Substitutions in a minibinder against archaeal ribonuclease P protein component 2

The site on archaeal ribonuclease P protein component 2 posed a mixed chemical problem: a binder had to cover nonpolar side chains spread over helices and strands while accommodating the charged residues and polar loop backbone around them. All structures and binding outcomes described here were computed, and none was measured.

Target sequence: MKDKPLPKSLREKKRYIAFQAYGQGIDQKAIGKAIYTSAGRLLGRLEMAKAGISIITFDEKTKKGILRVSTKYADHAKASLLFIQSIDDQETIVHSLVSSGMLKKAKAVLV

Starting binder, 85 residues: MFSIKEIIEFFVDLLKEDGSGDNEVVVELLEELLENFNPDNFENEEFRDLYVKNILEELEAVAKVFFSEKKRERYYKELEEWIDE

Here is the predicted structure of the unmutated complex.
Amino acid sequence: MKDKPLPKSLREKKRYIAFQAYGQGIDQKAIGKAIYTSAGRLLGRLEMAKAGISIITFDEKTKKGILRVSTKYADHAKASLLFIQSIDDQETIVHSLVSSGMLKKAKAVLV
Amino acid sequence: MFSIKEIIEFFVDLLKEDGSGDNEVVVELLEELLENFNPDNFENEEFRDLYVKNILEELEAVAKVFFSEKKRERYYKELEEWIDE
Repeated sequence: MKDKPLPKSLREKKRYIAFQAYGQGIDQKAIGKAIYTSAGRLLGRLEMAKAGISIITFDEKTKKGILRVSTKYADHAKASLLFIQSIDDQETIVHSLVSSGMLKKAKAVLV
Repeated sequence: MFSIKEIIEFFVDLLKEDGSGDNEVVVELLEELLENFNPDNFENEEFRDLYVKNILEELEAVAKVFFSEKKRERYYKELEEWIDE
């Protein structure tokens, strides 16, 4: 029995990670920069290009948001949240809430 | 009881057991976290409690990337023993 490799488009599925930030004065640009910087430290430049991390939405009042990432790198993206310790010299915690292949499911926890 | 530093140190020890070069980056990041971890910098005790909880939960994500299933189970078993004590 011989399995064919999956088509490349199927192997590059996306995950949506809903997250919660705790801290003062966090806007979408700041949280996005913090997430991208931390993931870059963990992955390095080559793997970051493959991960394709982007912020889909961030509510500045609740500090909840969603990031999108290649499925292969979803756990790396979650792990990188641990290493965010400050934003603009303010103590910050970023916590993952849920990971889903469906954006709608990830958005459901933001209510 | 346990300390979050002891948990991170144990996690780093487990990462080093495999001798994989792929673990060097995450070991460096965790050791940096240990060096910068200072509970006195967290003036708000509620924020400190959230930080500890966040470390424990996000270490699971690191374990899924860098541990075999068997090593993850060993880590979880030790963590449960520390929490219960």

In the starting model, binder helix 2 lay against target Arg41, Leu42, Leu82, Phe83 and Gln85. Helix 3 ran from target Tyr22 and Ile93, past His95, to Asp75. Each variant carried substitutions in the best binder so far, called the template.

(1) Predicted affinity after F37R + K64R stood above that of the starting binder. Binder loop residue Phe37 had made no consistent contact, whereas Arg37 formed a salt bridge with target Glu91, rested against Gln85 and hydrogen-bonded to the Gln85 and Thr92 backbone. Binder Arg64 kept the salt bridge to target Asp75 but lay near the like-charged Lys78. The loop contacts offered the likelier explanation, although neither substitution was tested alone. Both were carried forward.

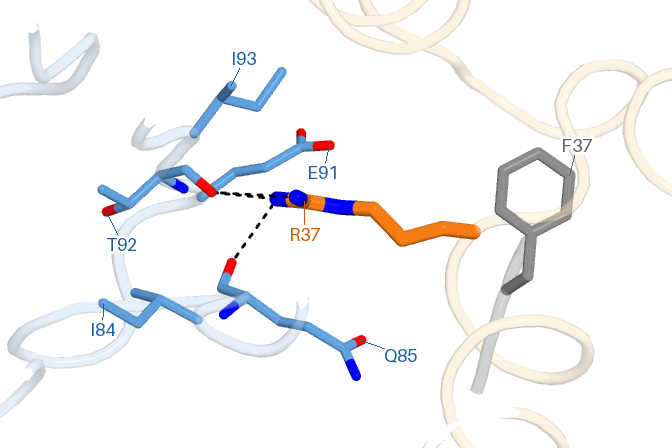
F37R near target Gln85, Glu91 and Thr92, with the old side chain gray, the new one orange and target residues blue. Here and below, any dashes link polar atoms that lie close in one sampled model; the discussion ignores those that don't recur across predictions.

(2) Given L50M + L59W, the variant was expected to fall short of the template in binding. In helix 3, Met50 retained the contact with target Tyr22, and Trp59 pressed against target Leu82, which leucine had only grazed. Binder Glu58 lost its contact with Leu82, and binder Val26 with target Leu42, suggesting that the bulky indole may have disturbed the fit.

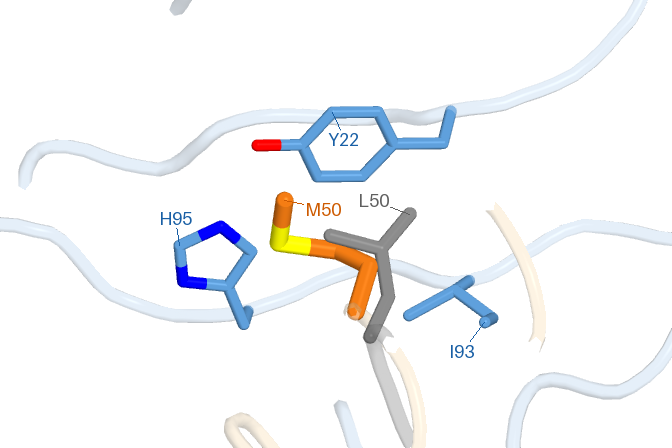
L50M beside target Tyr22, Ile93 and His95.

(3) The predicted effect of R37Y + N38D + N54E was to lower affinity sharply. The binder could not be placed reliably on the target. Removing the arginine that had engaged target Gln85, Glu91 and Thr92 was a plausible cause, but two carboxylates arrived with that change, one where binder Asn54 had met target His95.

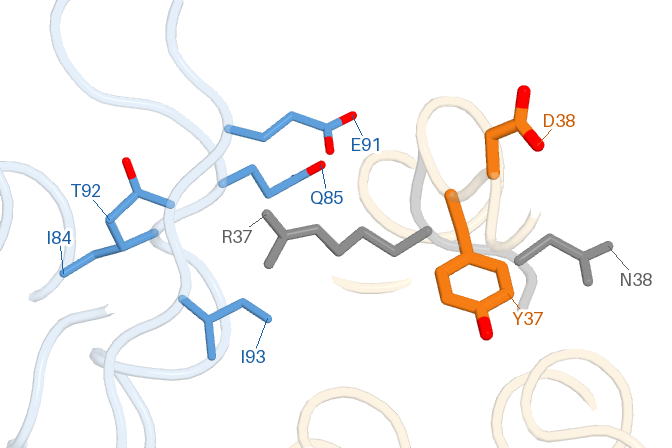
R37Y + N38D with target Gln85, Glu91 and Thr92.

(4) Modelled affinity after L59G stood about level with that of the template, which was retained. Glycine, like leucine, made only marginal contact with target Leu82. Binder Asn54 and Glu58 gained hydrogen bonds to the target, while binder Val26 parted from target Leu42. The side chain at position 59 appeared to contribute little directly.

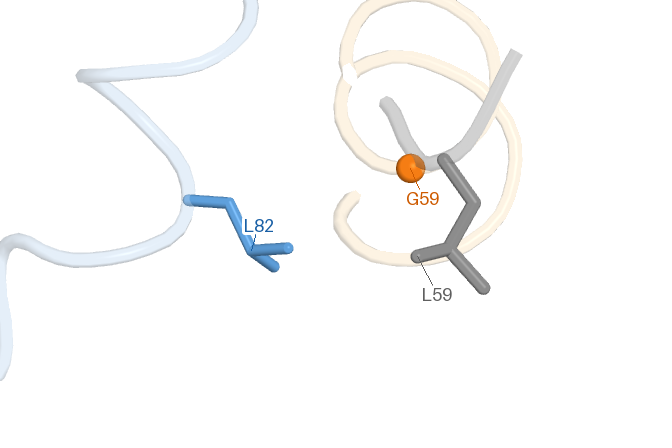
L59G opposite target Leu82.

(5) With L33Y, the variant was expected to bind less well than the template. In helix 2, Leu33 had touched both target Leu82 and Gln85. Tyrosine kept only Leu82, and binder Ile55 lost its own contact with that residue. A compact aliphatic side chain therefore seemed to fit better than a long, rigid phenol.

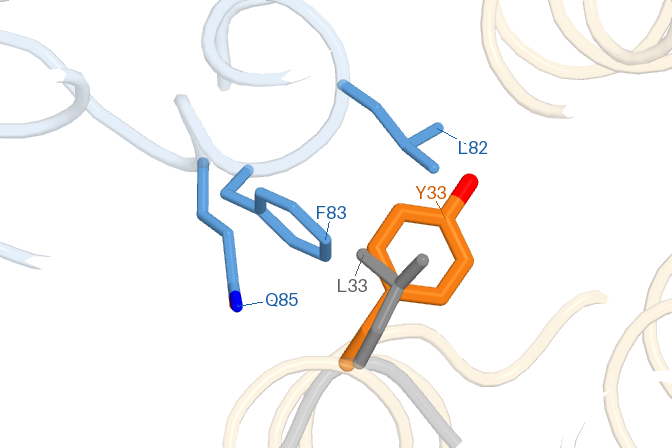
L33Y beside target Leu82, Phe83 and Gln85.

(6) V26Y + F47Y greatly lowered predicted affinity, and no dependable binding orientation emerged. In the template, binder Val26 had met target Leu42, and binder Phe47 had nestled among target Tyr22, Glu91, Thr92 and Ile93. Either added bulk at position 26 or a poorly accommodated hydroxyl at 47 could have been responsible.

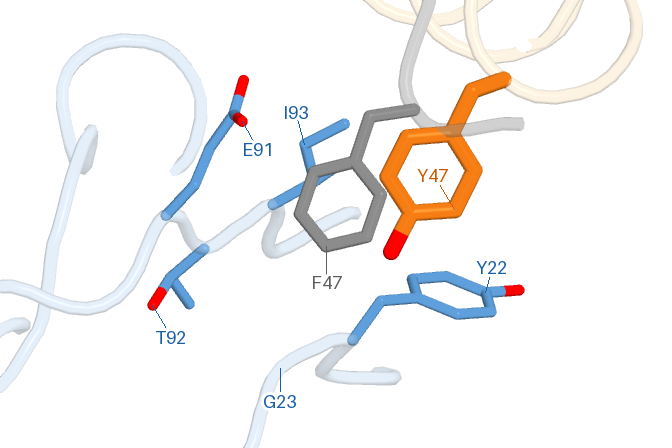
F47Y, overlaid on the template's pose, among target Tyr22, Glu91, Thr92 and Ile93.

(7) Computed affinity after L59F + A61P stood far below that of the template. Binder Phe59 lay against target Leu82, and binder Pro61 added target Lys78 to alanine's contact with Ala79, while binder Asn54 left target His95. These contacts hardly explained so large a loss. Proline lacks a backbone amide hydrogen and may have destabilized helix 3.

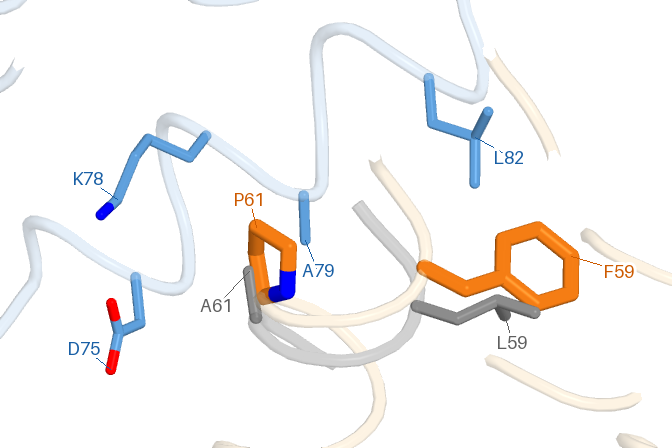
L59F + A61P facing target Asp75, Lys78, Ala79 and Leu82.

(8) Given F42A + L50Y + V62A, the variant was expected to roughly equal the template in binding, and it was not adopted. Binder position 50 exchanged target Tyr22 for Ile93 and His95. Binder Ala42 gave up a marginal contact with target Glu91, and binder Ala62 scarcely reached valine's partner, target Ala79. Gains and losses may have cancelled.

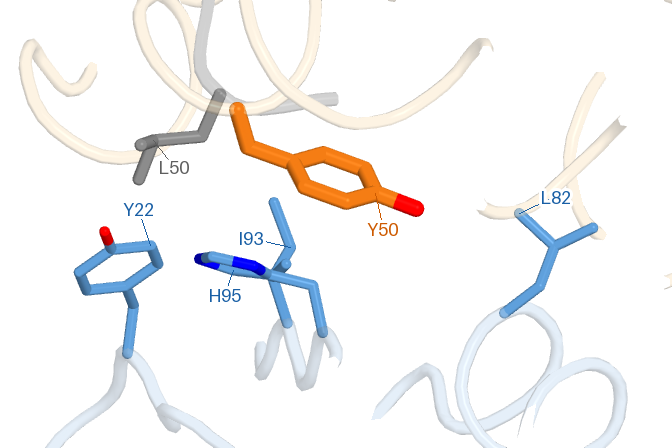
L50Y with target Tyr22, Leu82, Ile93 and His95.

(9) V25T + L50T left predicted affinity essentially unchanged, and the template was kept. Binder Thr25 traded valine's contact with target Leu42 for a slight one with Arg41. Binder Thr50 held target Tyr22 and also reached Ile93. Any benefit may have been offset by threonine's polarity or by the loss at position 25.

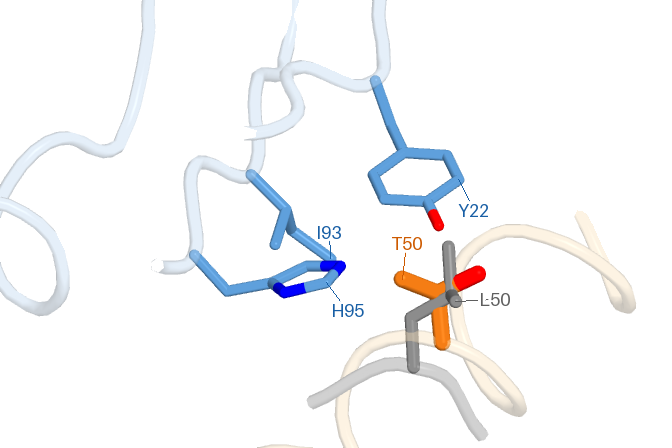
L50T beside target Tyr22, Ile93 and His95.

(10) Predicted affinity after L30P + F47Y stood far below that of the template, and the binder's placement was uncertain. Proline replaced a leucine that had covered target Phe83, and it may also have distorted helix 2. F47Y had now accompanied two large losses, which cast suspicion on the hydroxyl without isolating its effect.

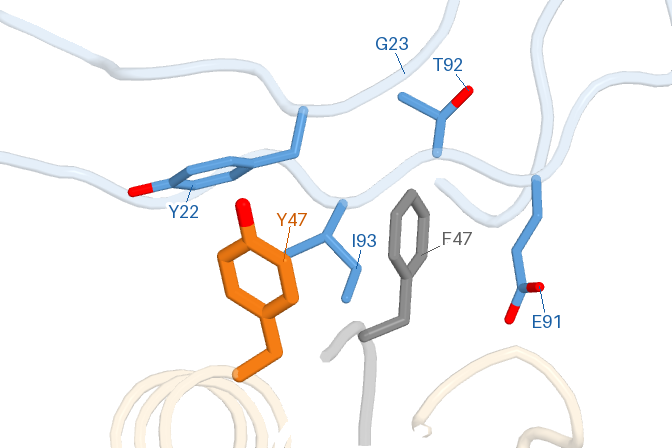
F47Y, superimposed on the template's pose, with target Tyr22, Gly23, Glu91 and Ile93.

(11) Given L50I, the variant was expected to surpass the template in binding. Leucine at this helix 3 position had touched target Tyr22, whereas isoleucine spanned Tyr22 and Ile93. Threonine, also β-branched, had reached the same pair, so branching plausibly supplied the geometry, with a wholly nonpolar side chain better suited to that surface. L50I was carried forward.

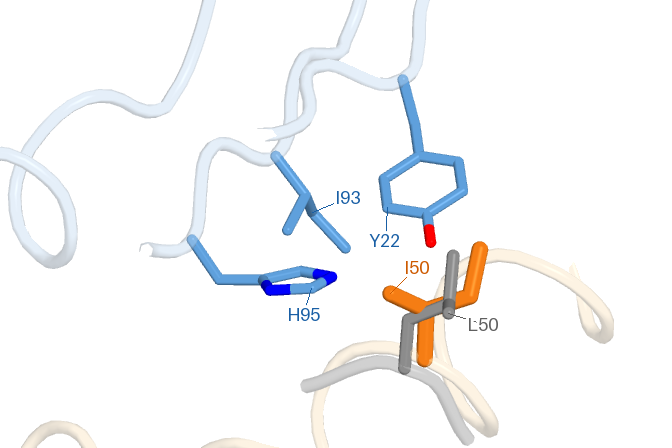
L50I beside target Tyr22, Ile93 and His95.

(12) The modelled effect of E32D + F42E was to lower affinity. Binder Glu32 had formed a salt bridge with target Arg41, whereas the shorter aspartate hydrogen-bonded to target Gln85. Binder Glu42 lost phenylalanine's contact with target Glu91, possibly through charge repulsion, and binder Arg37 no longer rested against Gln85. Either substitution could have caused the decline.

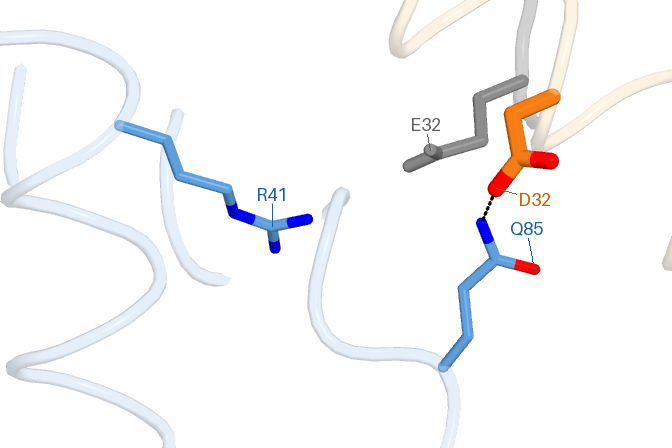
E32D with target Arg41 and Gln85.

(13) Computed affinity after F42H + E58T stood far below that of the template. Binder position 42 lost target Glu91, while position 58 kept target Leu82 and exchanged His95 for Phe83. Despite new contacts from binder Arg37 and Tyr51, binder Leu33 separated from target Leu82 and Gln85, and binder Phe47 from target Tyr22. This suggested an unfavorable shift across the interface.

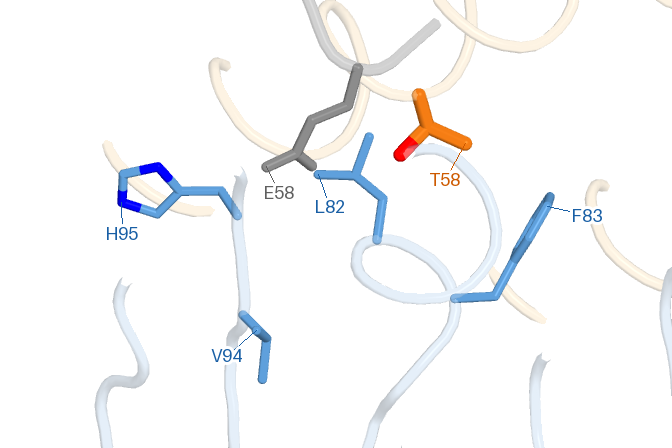
E58T near target Leu82, Phe83, Val94 and His95.

(14) With N38D + V52I + E58A, the variant was expected to bind better than the template. Binder positions 38 and 52 made no persistent target contact before or after. Binder Ala58 kept target Leu82 and released His95. Removing a carboxylate beside a nonpolar residue may have reduced the cost of shedding water, and alanine suits a helix better than the threonine tried earlier. The contributions were not separated, and all three substitutions were carried forward.

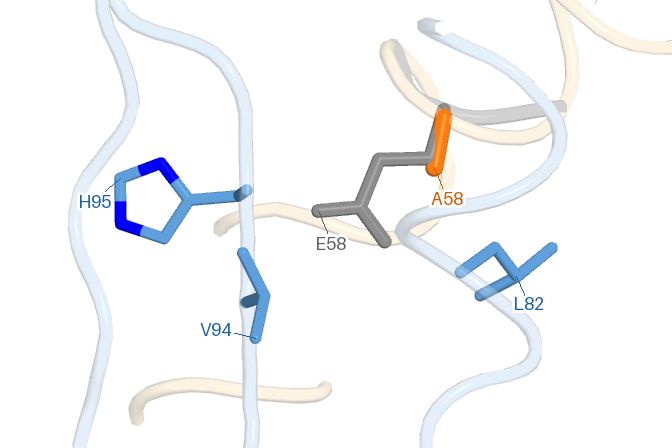
E58A near target Leu82, Val94 and His95.

(15) F47L + F66Y lowered predicted affinity. Binder Leu47 retained target Tyr22 and Ile93 but did not reach Glu91 or Thr92 as phenylalanine had. Further along helix 3, Phe66 had lain against target Leu42, whereas tyrosine only brushed Leu42 and His76. Looser packing at either position could have contributed.

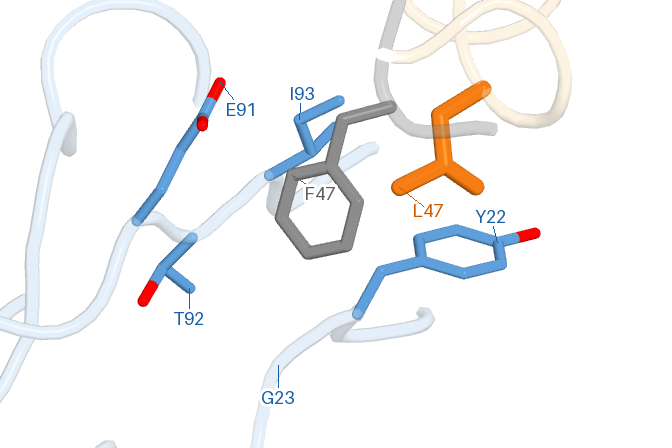
F47L among target Tyr22, Glu91, Thr92 and Ile93.

(16) Predicted affinity after F47L alone stood far below that of the template. Contacts with target Glu91 and Thr92 again disappeared. Binder Ile50 and Ile55 also lost target Ile93 and Leu82, respectively, and binder Arg37 lost its hydrogen bond to target Gln85. The phenyl ring thus appeared to support the surrounding interface. The contacts did not clearly explain why the decline had been smaller alongside F66Y.

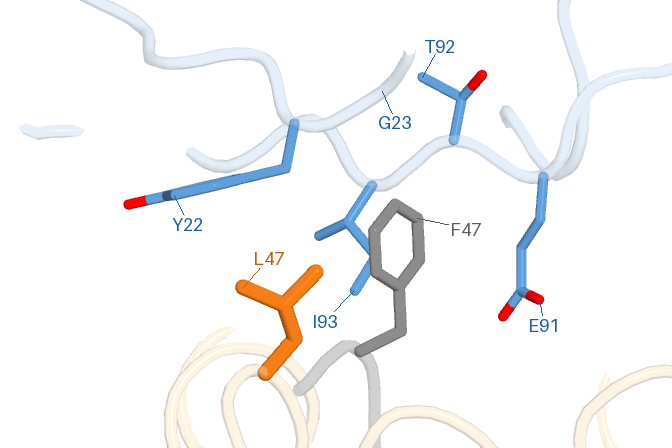
F47L with target Tyr22, Gly23, Glu91, Thr92 and Ile93.

(17) Given V62L, the variant was expected to roughly match the template in binding, and it was not adopted. The longer side chain in helix 3 kept target Ala79 and exchanged Phe83 for Leu42. Binder Val25, Tyr51 and Lys53 gained contacts, while binder Arg37, Phe47 and Ile50 lost some, consistent with packing being redistributed without net benefit.

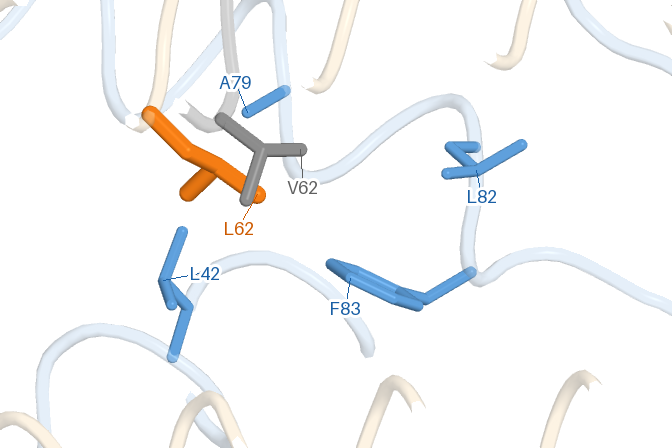
V62L among target Leu42, Ala79, Leu82 and Phe83.

The best design was variant 14, which carried F37R + N38D + L50I + V52I + E58A + K64R. Its interface was modelled with confidence, and its predicted binding far exceeded that of the starting binder.

Final sequence: MFSIKEIIEFFVDLLKEDGSGDNEVVVELLEELLENRDPDNFENEEFRDIYIKNILEALEAVARVFFSEKKRERYYKELEEWIDE

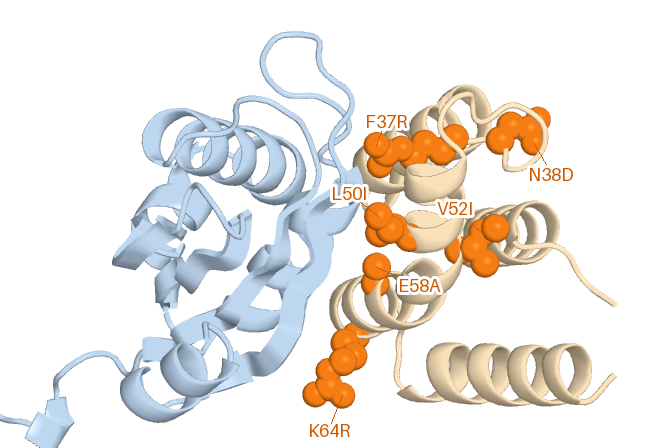
The final complex, with the target pale blue, the binder pale orange and side chains that differ from the start as orange spheres.

Overall, the predictions favored phenylalanine at binder position 47 and a nonpolar β-branched residue at 50, together covering target Tyr22 and Ile93, and leucine at 33 against target Leu82 and Gln85. Single substitutions supported each preference. Combined substitutions pointed, less directly, to arginine at 37 for target Glu91 and the nearby backbone, glutamate at 32 for target Arg41, and alanine at 58 beside target Leu82. The best model also kept binder Leu29, Leu30 and Phe66 over the patch formed by target Leu42 and Phe83, and a positive charge at 64 opposite target Asp75.

The binder tolerated glycine at 59 and leucine at 62. The predictions disfavored leucine at 47 and tyrosine at 33. They also disfavored variants containing helical prolines, tyrosine at 47, large aromatics at 59 or polar residues at 42, although these were tested only in combination.